Shaping a minibinder for a CBS domain protein

The target is a CBS domain-containing protein from a Poribacteria bacterium, possibly one domain of it: MDARTLSLPISTLDYKQPATVPVGSPVSIVIDMMQDGRHGCVLVVDEDEQLVGIITERDLLQHVSGQRAAPTEFKVEQVMTPDPEALRASDPIAFALNLMHLGHFRHVPLCVWDDQEEAYPIGIISTRDILEHIAIFIEHQD

The starting design is a 65-residue minibinder with four helices: MSEEVRRILDEYPEDNAAPIYEALKLILSRISEEKAVETAREWVEFAKKQGSSEAFVEFLERLLQ

Predicted complex (target, then binder):
Amino acid sequence: MDARTLSLPISTLDYKQPATVPVGSPVSIVIDMMQDGRHGCVLVVDEDEQLVGIITERDLLQHVSGQRAAPTEFKVEQVMTPDPEALRASDPIAFALNLMHLGHFRHVPLCVWDDQEEAYPIGIISTRDILEHIAIFIEHQD
Amino acid sequence: MSEEVRRILDEYPEDNAAPIYEALKLILSRISEEKAVETAREWVEFAKKQGSSEAFVEFLERLLQ
């Protein structure tokens, strides 16, 4: 076990394809996606499919804690974290853990950027994905 | 061991950073104390070289205690 585990690029992990919804979508769609697809988070994209936000299960739980009817009347913009920090799949795993620690997030979007610096999501990496990979790596060290 | 890490993560909400520390500690406990200290030191040094936040470096340094 050594720095090589955290220095490996995120692309060495089996990161998941992103679950996305367009801006303007009702929150009910996100709830369905999380329940049906077992997604821990959903990314919000604009009309050009550029990343503009992220919604987590925590965000949804906070909106129902007020003992009101489900937040089905809200749009994703009203509950999302706008302009989330994102990484490239070529970035070290350590960068993802650093962001997760600083922001108390369990998910980091993975993107590619075009020549105009617009971010397009290609994946999602979670704390669980990273830690399970590290654990598997250590189990195979002998 | 991956099952033990999964159990720790399942006990905490996914948006809580606390399980990261416990999971890393568990992972390091599966190797000798000497190698665990060496590994944690290498993680700290790599994080410093990459310009990781001071808070994250301090978080990793807790593994040496």

The site on the target is mostly helical. It includes nonpolar residues such as L6, L131, I134 and I138, a stretch carrying N98 and H101, a loop from H104 to R106, and the charged R58, R128, E132 and E139.

All structures and outcomes here are predictions from a modelled interface, not measurements. Each round makes one or two replacements in the best design so far, and they carry forward only if the variant ranks higher.

What happens with T39L, in the binder's third helix, where threonine rests against target M1? Predicted binding is essentially unchanged, so T39 stays. Leucine reaches target A3 and I138 instead, and binder K35 gains a salt bridge to target D142, while binder E42 loses a hydrogen bond to the target backbone. The gains and losses may cancel.

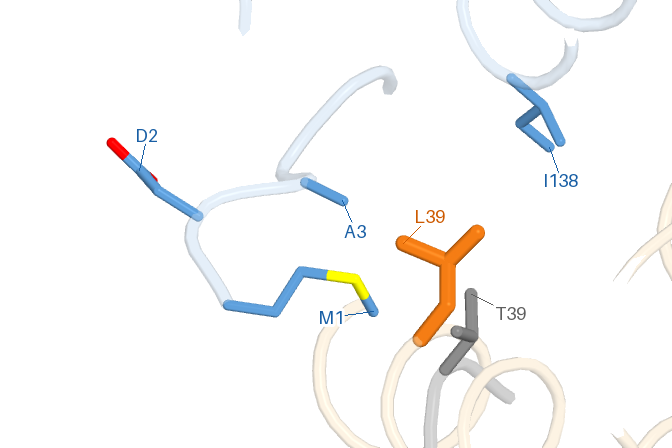
T39L beside target M1, D2, A3 and I138, with the old side chain gray, the new one orange and target residues blue. Each close-up shows one of several predicted models, with close polar atoms joined by dashes; some don't hold up in repeat predictions, and the text doesn't count them.

How does the binder fare with F46L and A55V together? F46 lies against target S7, P92 and A94, while A55 grazes target H101 and L102. The pair is computed to be unfavorable and is dropped. No reliable bound structure emerges. Leucine may cover less surface than the ring, or valine may crowd its neighbors, but the effects cannot be separated.

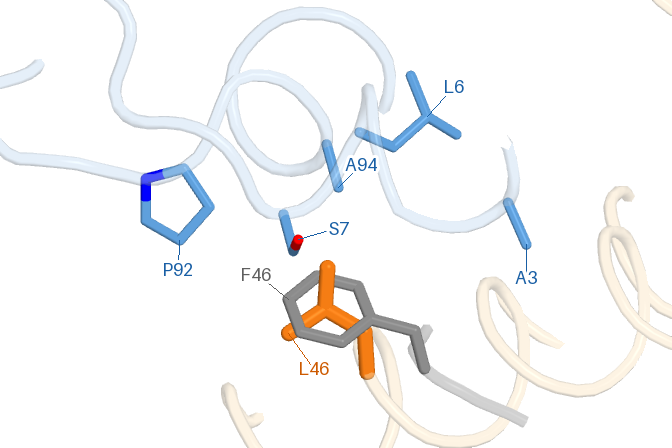
F46L with target A3, L6, S7, P92 and A94.

What about Y12W, in a binder loop where tyrosine only brushes target R106? The predicted effect is neutral, and Y12 remains. Tryptophan settles against target R106 and L131, but binder D15 loses its salt bridge to target R58, perhaps offsetting the added contact.

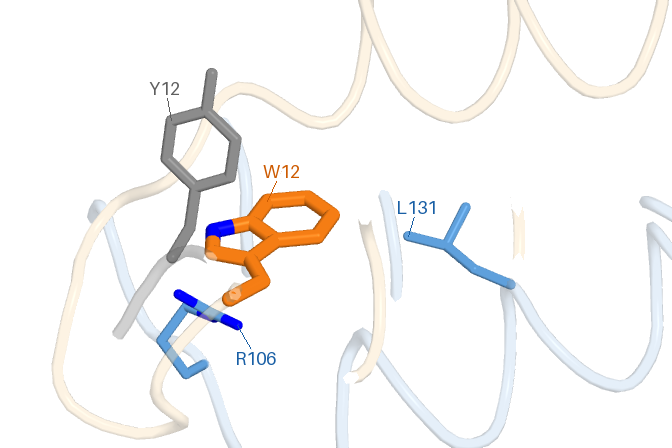
Y12W near target R106 and L131, with the old binder overlaid on the new pose.

What do A17R and L24R do in the binder's second helix? A17 sits at the fringe of target H104, and L24 meets target L131. The modelled interface deteriorates, and neither is kept. The variant cannot be placed with confidence. Putting a charge against nonpolar L131 is a plausible cost, though either arginine could be responsible.

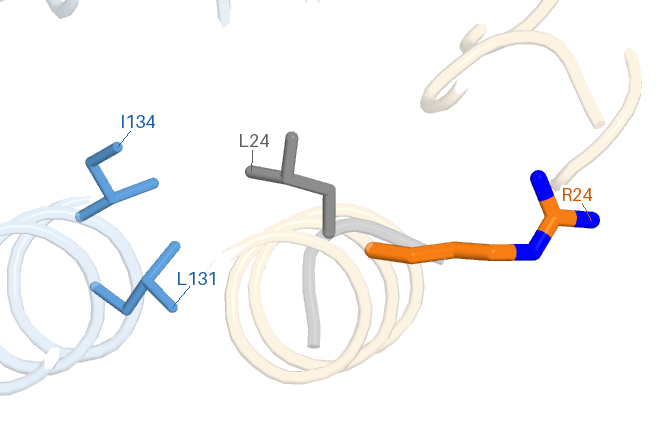
L24R overlaid on the earlier pose, beside target L131 and I134.

How does D15I play out, given that this binder loop aspartate forms a salt bridge with target R58? Predicted binding is reduced, so D15 stays. There is no dependable structure to inspect, but isoleucine cannot pair with arginine's charge, and its branched side chain may also suit the loop poorly.

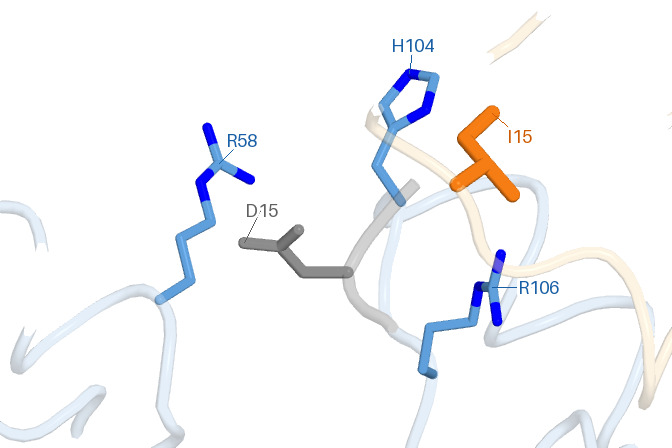
D15I overlaid on the earlier pose, near target R58, H104 and R106.

What follows from V5I, where valine in the binder's first helix touches target L131? The variant is superior by the score and becomes the best design so far. Isoleucine contacts both target L131 and E132, and binder S2 gains a hydrogen bond to that glutamate. One extra carbon probably fills the space better, although binder D10 loses its salt bridge to target R128.

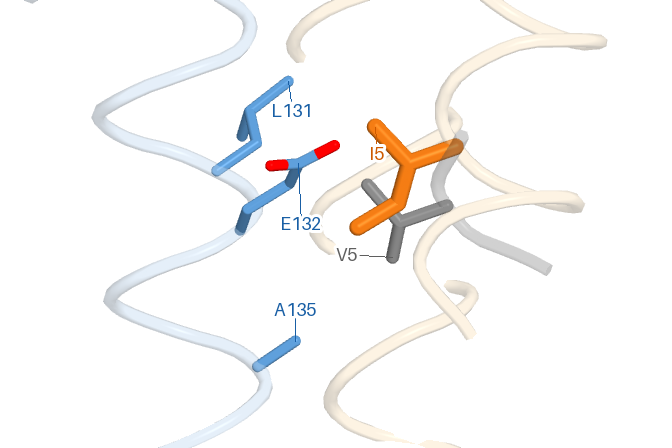
V5I with target L131, E132 and A135.

What does R30D do at a second-helix position that forms a salt bridge with target E139? The predicted effect is strongly negative, and the binder keeps R30. No convincing complex is modelled. The likely cause is charge reversal, which turns an attraction into repulsion between two acidic side chains.

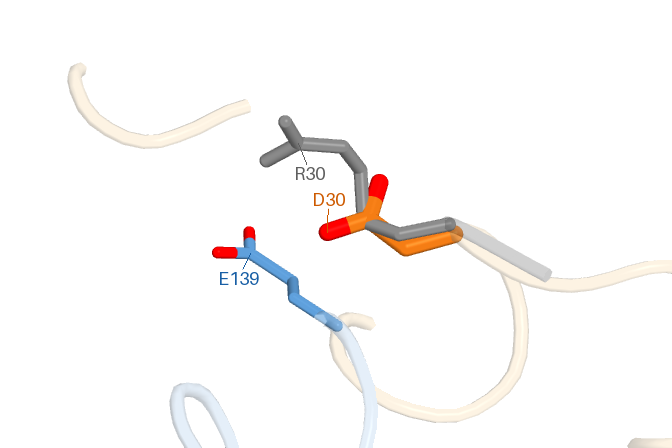
R30D overlaid on the earlier pose, next to target E139.

How do N16W and F59T work together? Binder N16 skims target H104 and R106, while binder F59 leans on target H101. The modelled interface improves, and both carry forward. Tryptophan lies along target H104, F105 and R106 and hydrogen bonds to the backbone of H104. Threonine keeps the contact with target H101 and adds a hydrogen bond to it. Either replacement, or both, could account for the gain.

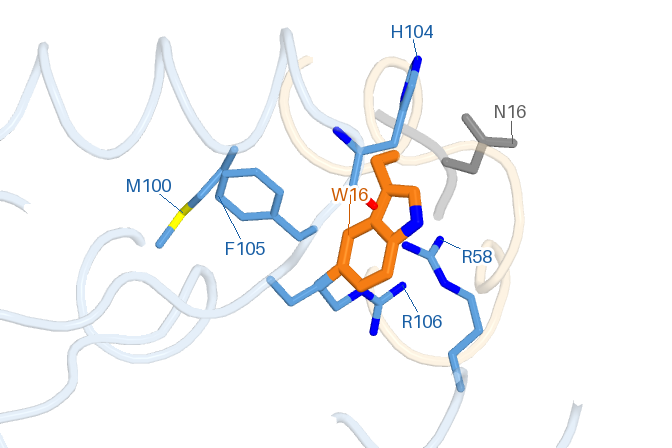
N16W with target R58, M100, H104, F105 and R106.

What comes of S53A, when this binder loop serine hydrogen bonds to target N98 and touches target L102? Predicted binding is sharply reduced, so S53 stays. The bound arrangement is uncertain. Alanine lacks only the hydroxyl, which suggests that this group matters for engaging target N98 or shaping the binder loop.

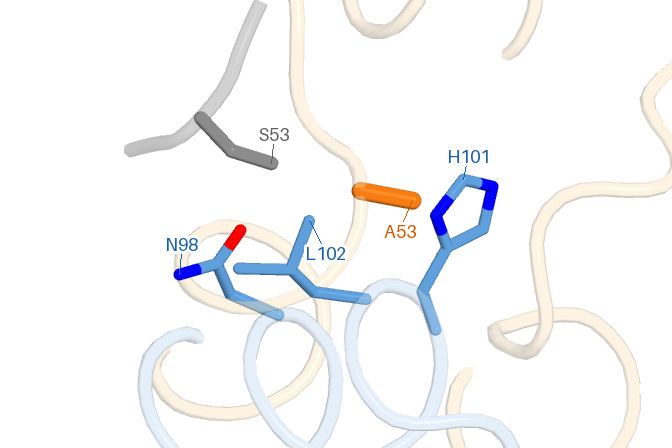
S53A overlaid on the earlier pose, with target N98, H101 and L102.

And L60A, in the binder's fourth helix, where leucine contacts target L6? It is far inferior by the score and is set aside. No trustworthy pose results, but trimming leucine to a methyl group probably leaves a cavity, at the interface or among the binder's own helices.

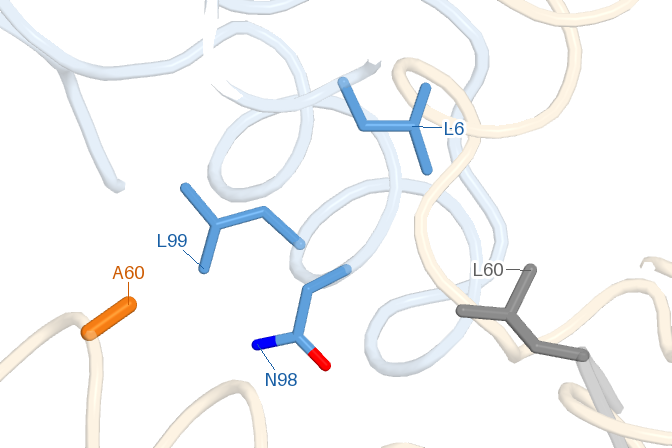
L60A overlaid on the earlier pose, with target L6, N98 and L99.

What if the binder takes W16N and W43F at once? W16 lines the target loop from H104 to R106, and W43 sits against target L6, I134 and I138. The pair is computed to be highly unfavorable, and both tryptophans stay. The complex cannot be modelled reliably. Phenylalanine may underfill the nonpolar patch, but this round cannot distinguish that from the return to asparagine.

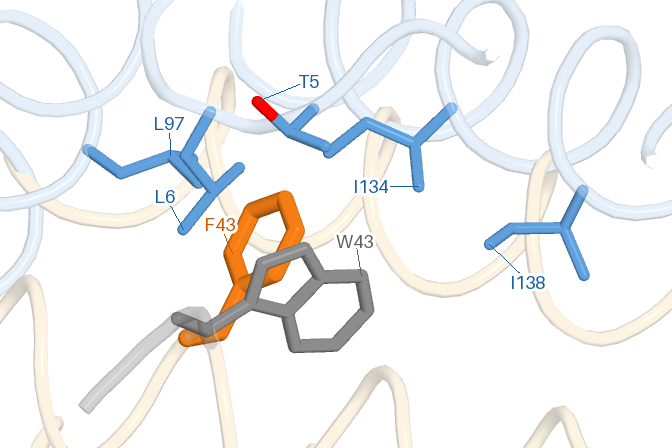
W43F overlaid on the earlier pose, among target T5, L6, L97, I134 and I138.

How does F56Q affect the binder's fourth helix, whose phenylalanine nestles against target L97, N98 and H101? The modelled interface deteriorates badly, and F56 remains. There is no confident placement for the variant. Flexible, polar glutamine is probably a poor substitute for a broad nonpolar ring.

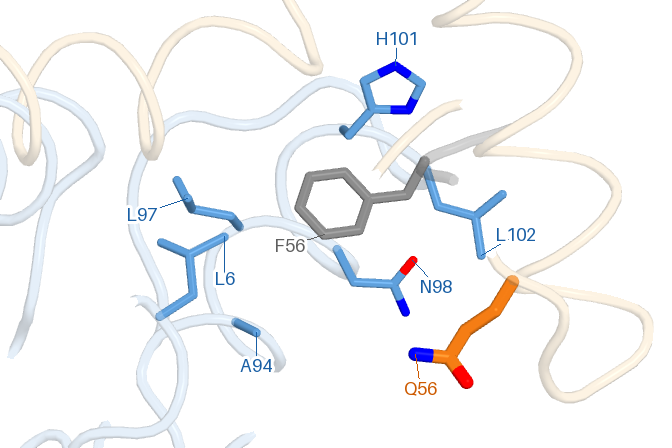
F56Q overlaid on the earlier pose, with target residues including L97, N98 and H101.

What does W16E do alone, given the binder tryptophan's contacts with target H104, F105 and R106? Predicted binding is about the same, so W16 is retained. Glutamate makes only glancing contact with target H104 and R106, and the contacts do not explain the tie. Its charge may suit the nearby arginines, or tryptophan may contribute less than its size suggests. That raises suspicion that F59T and W43F mattered in their paired rounds, without proving it.

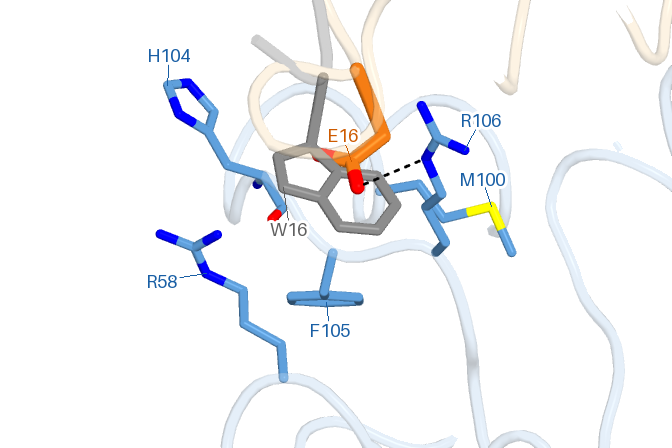
W16E with target R58, M100, H104, F105 and R106.

Where does S2R lead, when the binder's serine already hydrogen bonds to target E132? The variant is level by the score, and S2 stays. Arginine forms a salt bridge with the same glutamate. Trading one polar interaction for another may gain little, since a long side chain gives up freedom to make it.

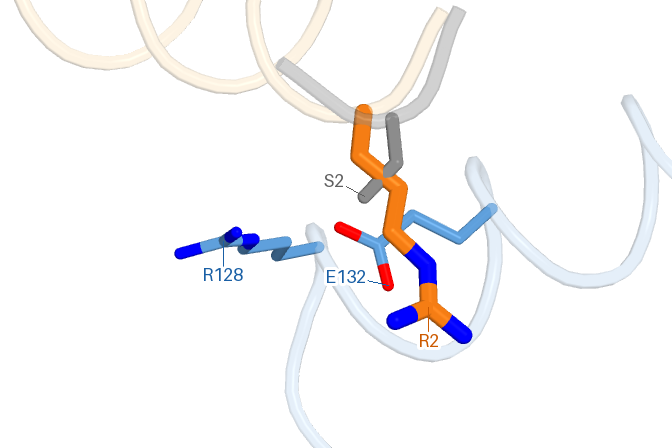
S2R beside target R128 and E132.

What about F56A, at the binder ring that meets target L97, N98 and H101? The predicted effect is large and negative, and the replacement is discarded. No credible bound structure emerges. Because alanine adds no polar group, the loss of the ring's bulk is a likely explanation for both this result and that of glutamine.

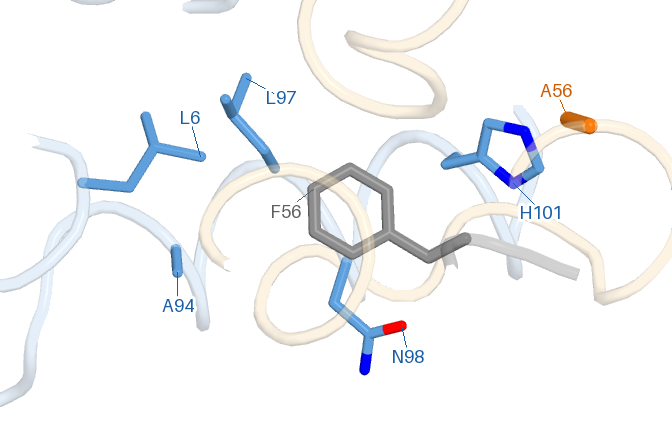
F56A overlaid on the earlier pose, with target L6, A94, L97, N98 and H101.

How does the binder respond to P19A, where a second-helix proline has only faint contact with target R106? Predicted binding is improved, and A19 joins the best design so far. Alanine is just as marginal to target R106, so local contacts offer no explanation. It may make the helix more regular by supplying the backbone NH that proline lacks. Elsewhere, binder S2 gains a hydrogen bond to target R128.

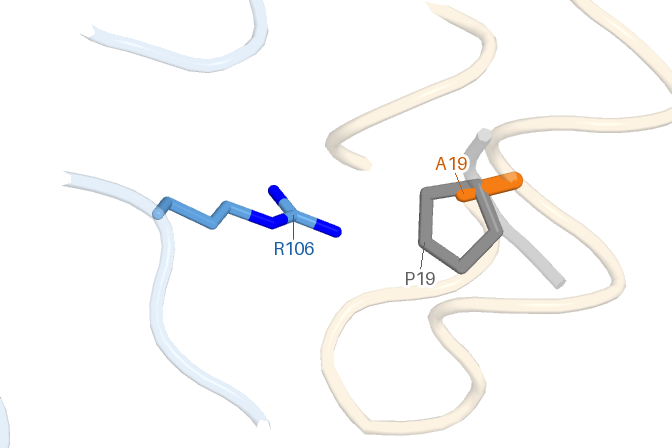
P19A near target R106.

What happens when F56D puts a charge where the binder's ring rests on target L97, N98 and H101? It is computed to be very unfavorable, so F56 stays. Aspartate touches target N98 and hydrogen bonds to target H101, but no longer reaches target L97, and binder T59 loses its own bond to that histidine. A polar contact apparently cannot repay the missing nonpolar packing.

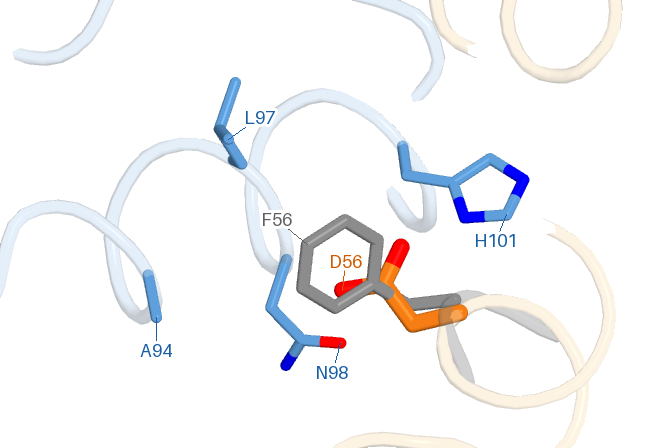
F56D with target A94, L97, N98 and H101.

What does Y12H bring, where the binder's tyrosine hydrogen bonds through its backbone to target R106? The predicted effect is positive, and H12 is kept. Histidine itself hardly meets that arginine, which now bonds to the backbone of binder P13 and loses contact with binder L9. Binder I20 also gains contact with target M100 and T127. The smaller ring may let the loop and second helix settle differently.

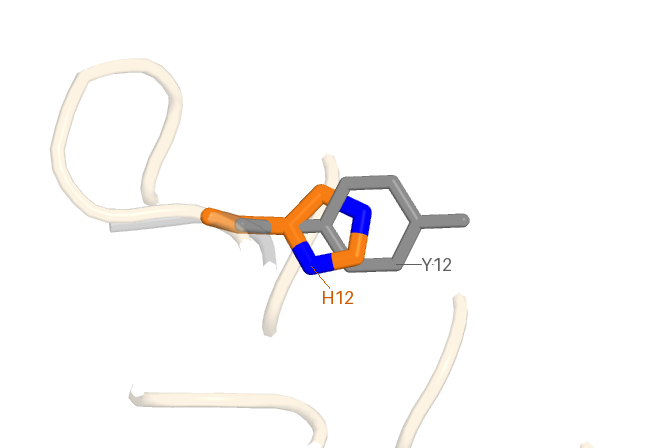
Y12H, with no target residue close enough to be drawn.

The best design overall carries V5I, Y12H, N16W, P19A and F59T. It is far superior to the start by the score, and its interface is predicted with confidence: MSEEIRRILDEHPEDWAAAIYEALKLILSRISEEKAVETAREWVEFAKKQGSSEAFVETLERLLQ

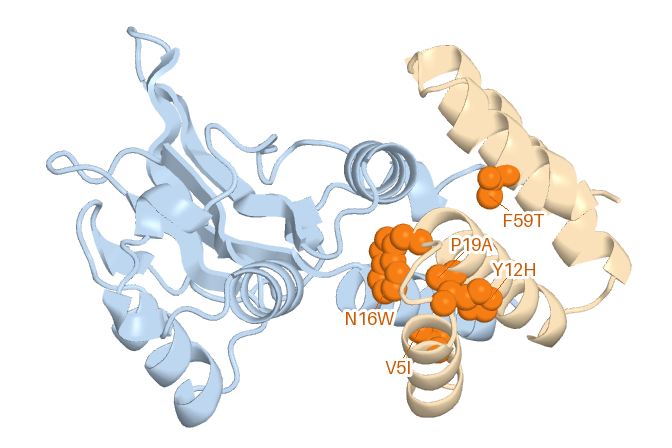
The whole final complex, with the target pale blue, the binder pale orange and side chains that differ from the start as orange spheres.

The predictions favor a binder that covers this target's nonpolar surface with well-fitted hydrophobic side chains. Binder I5, L9, A23, L24 and I27 gather around target L131, with isoleucine preferred to valine at position 5. Binder F56 supplies a ring against target L97, N98 and H101 that glutamine, alanine and aspartate cannot replace, and position 60 favors leucine over alanine. Binder W43 and F46 cover target L6 and its surroundings, though they and L24 are tested only in paired replacements.

Among polar positions, the predictions favor binder serine 53 at target N98, arginine 30 near target E139 and aspartate 15 near target R58. Binder T59 at target H101 is favored in combination with W16, although glutamate does about as well at position 16. Alanine at binder position 19 and histidine at 12 are preferred despite little direct contact. The changes to avoid are shrinking the large nonpolar side chains, putting charge in their place, and removing or reversing a matched polar interaction.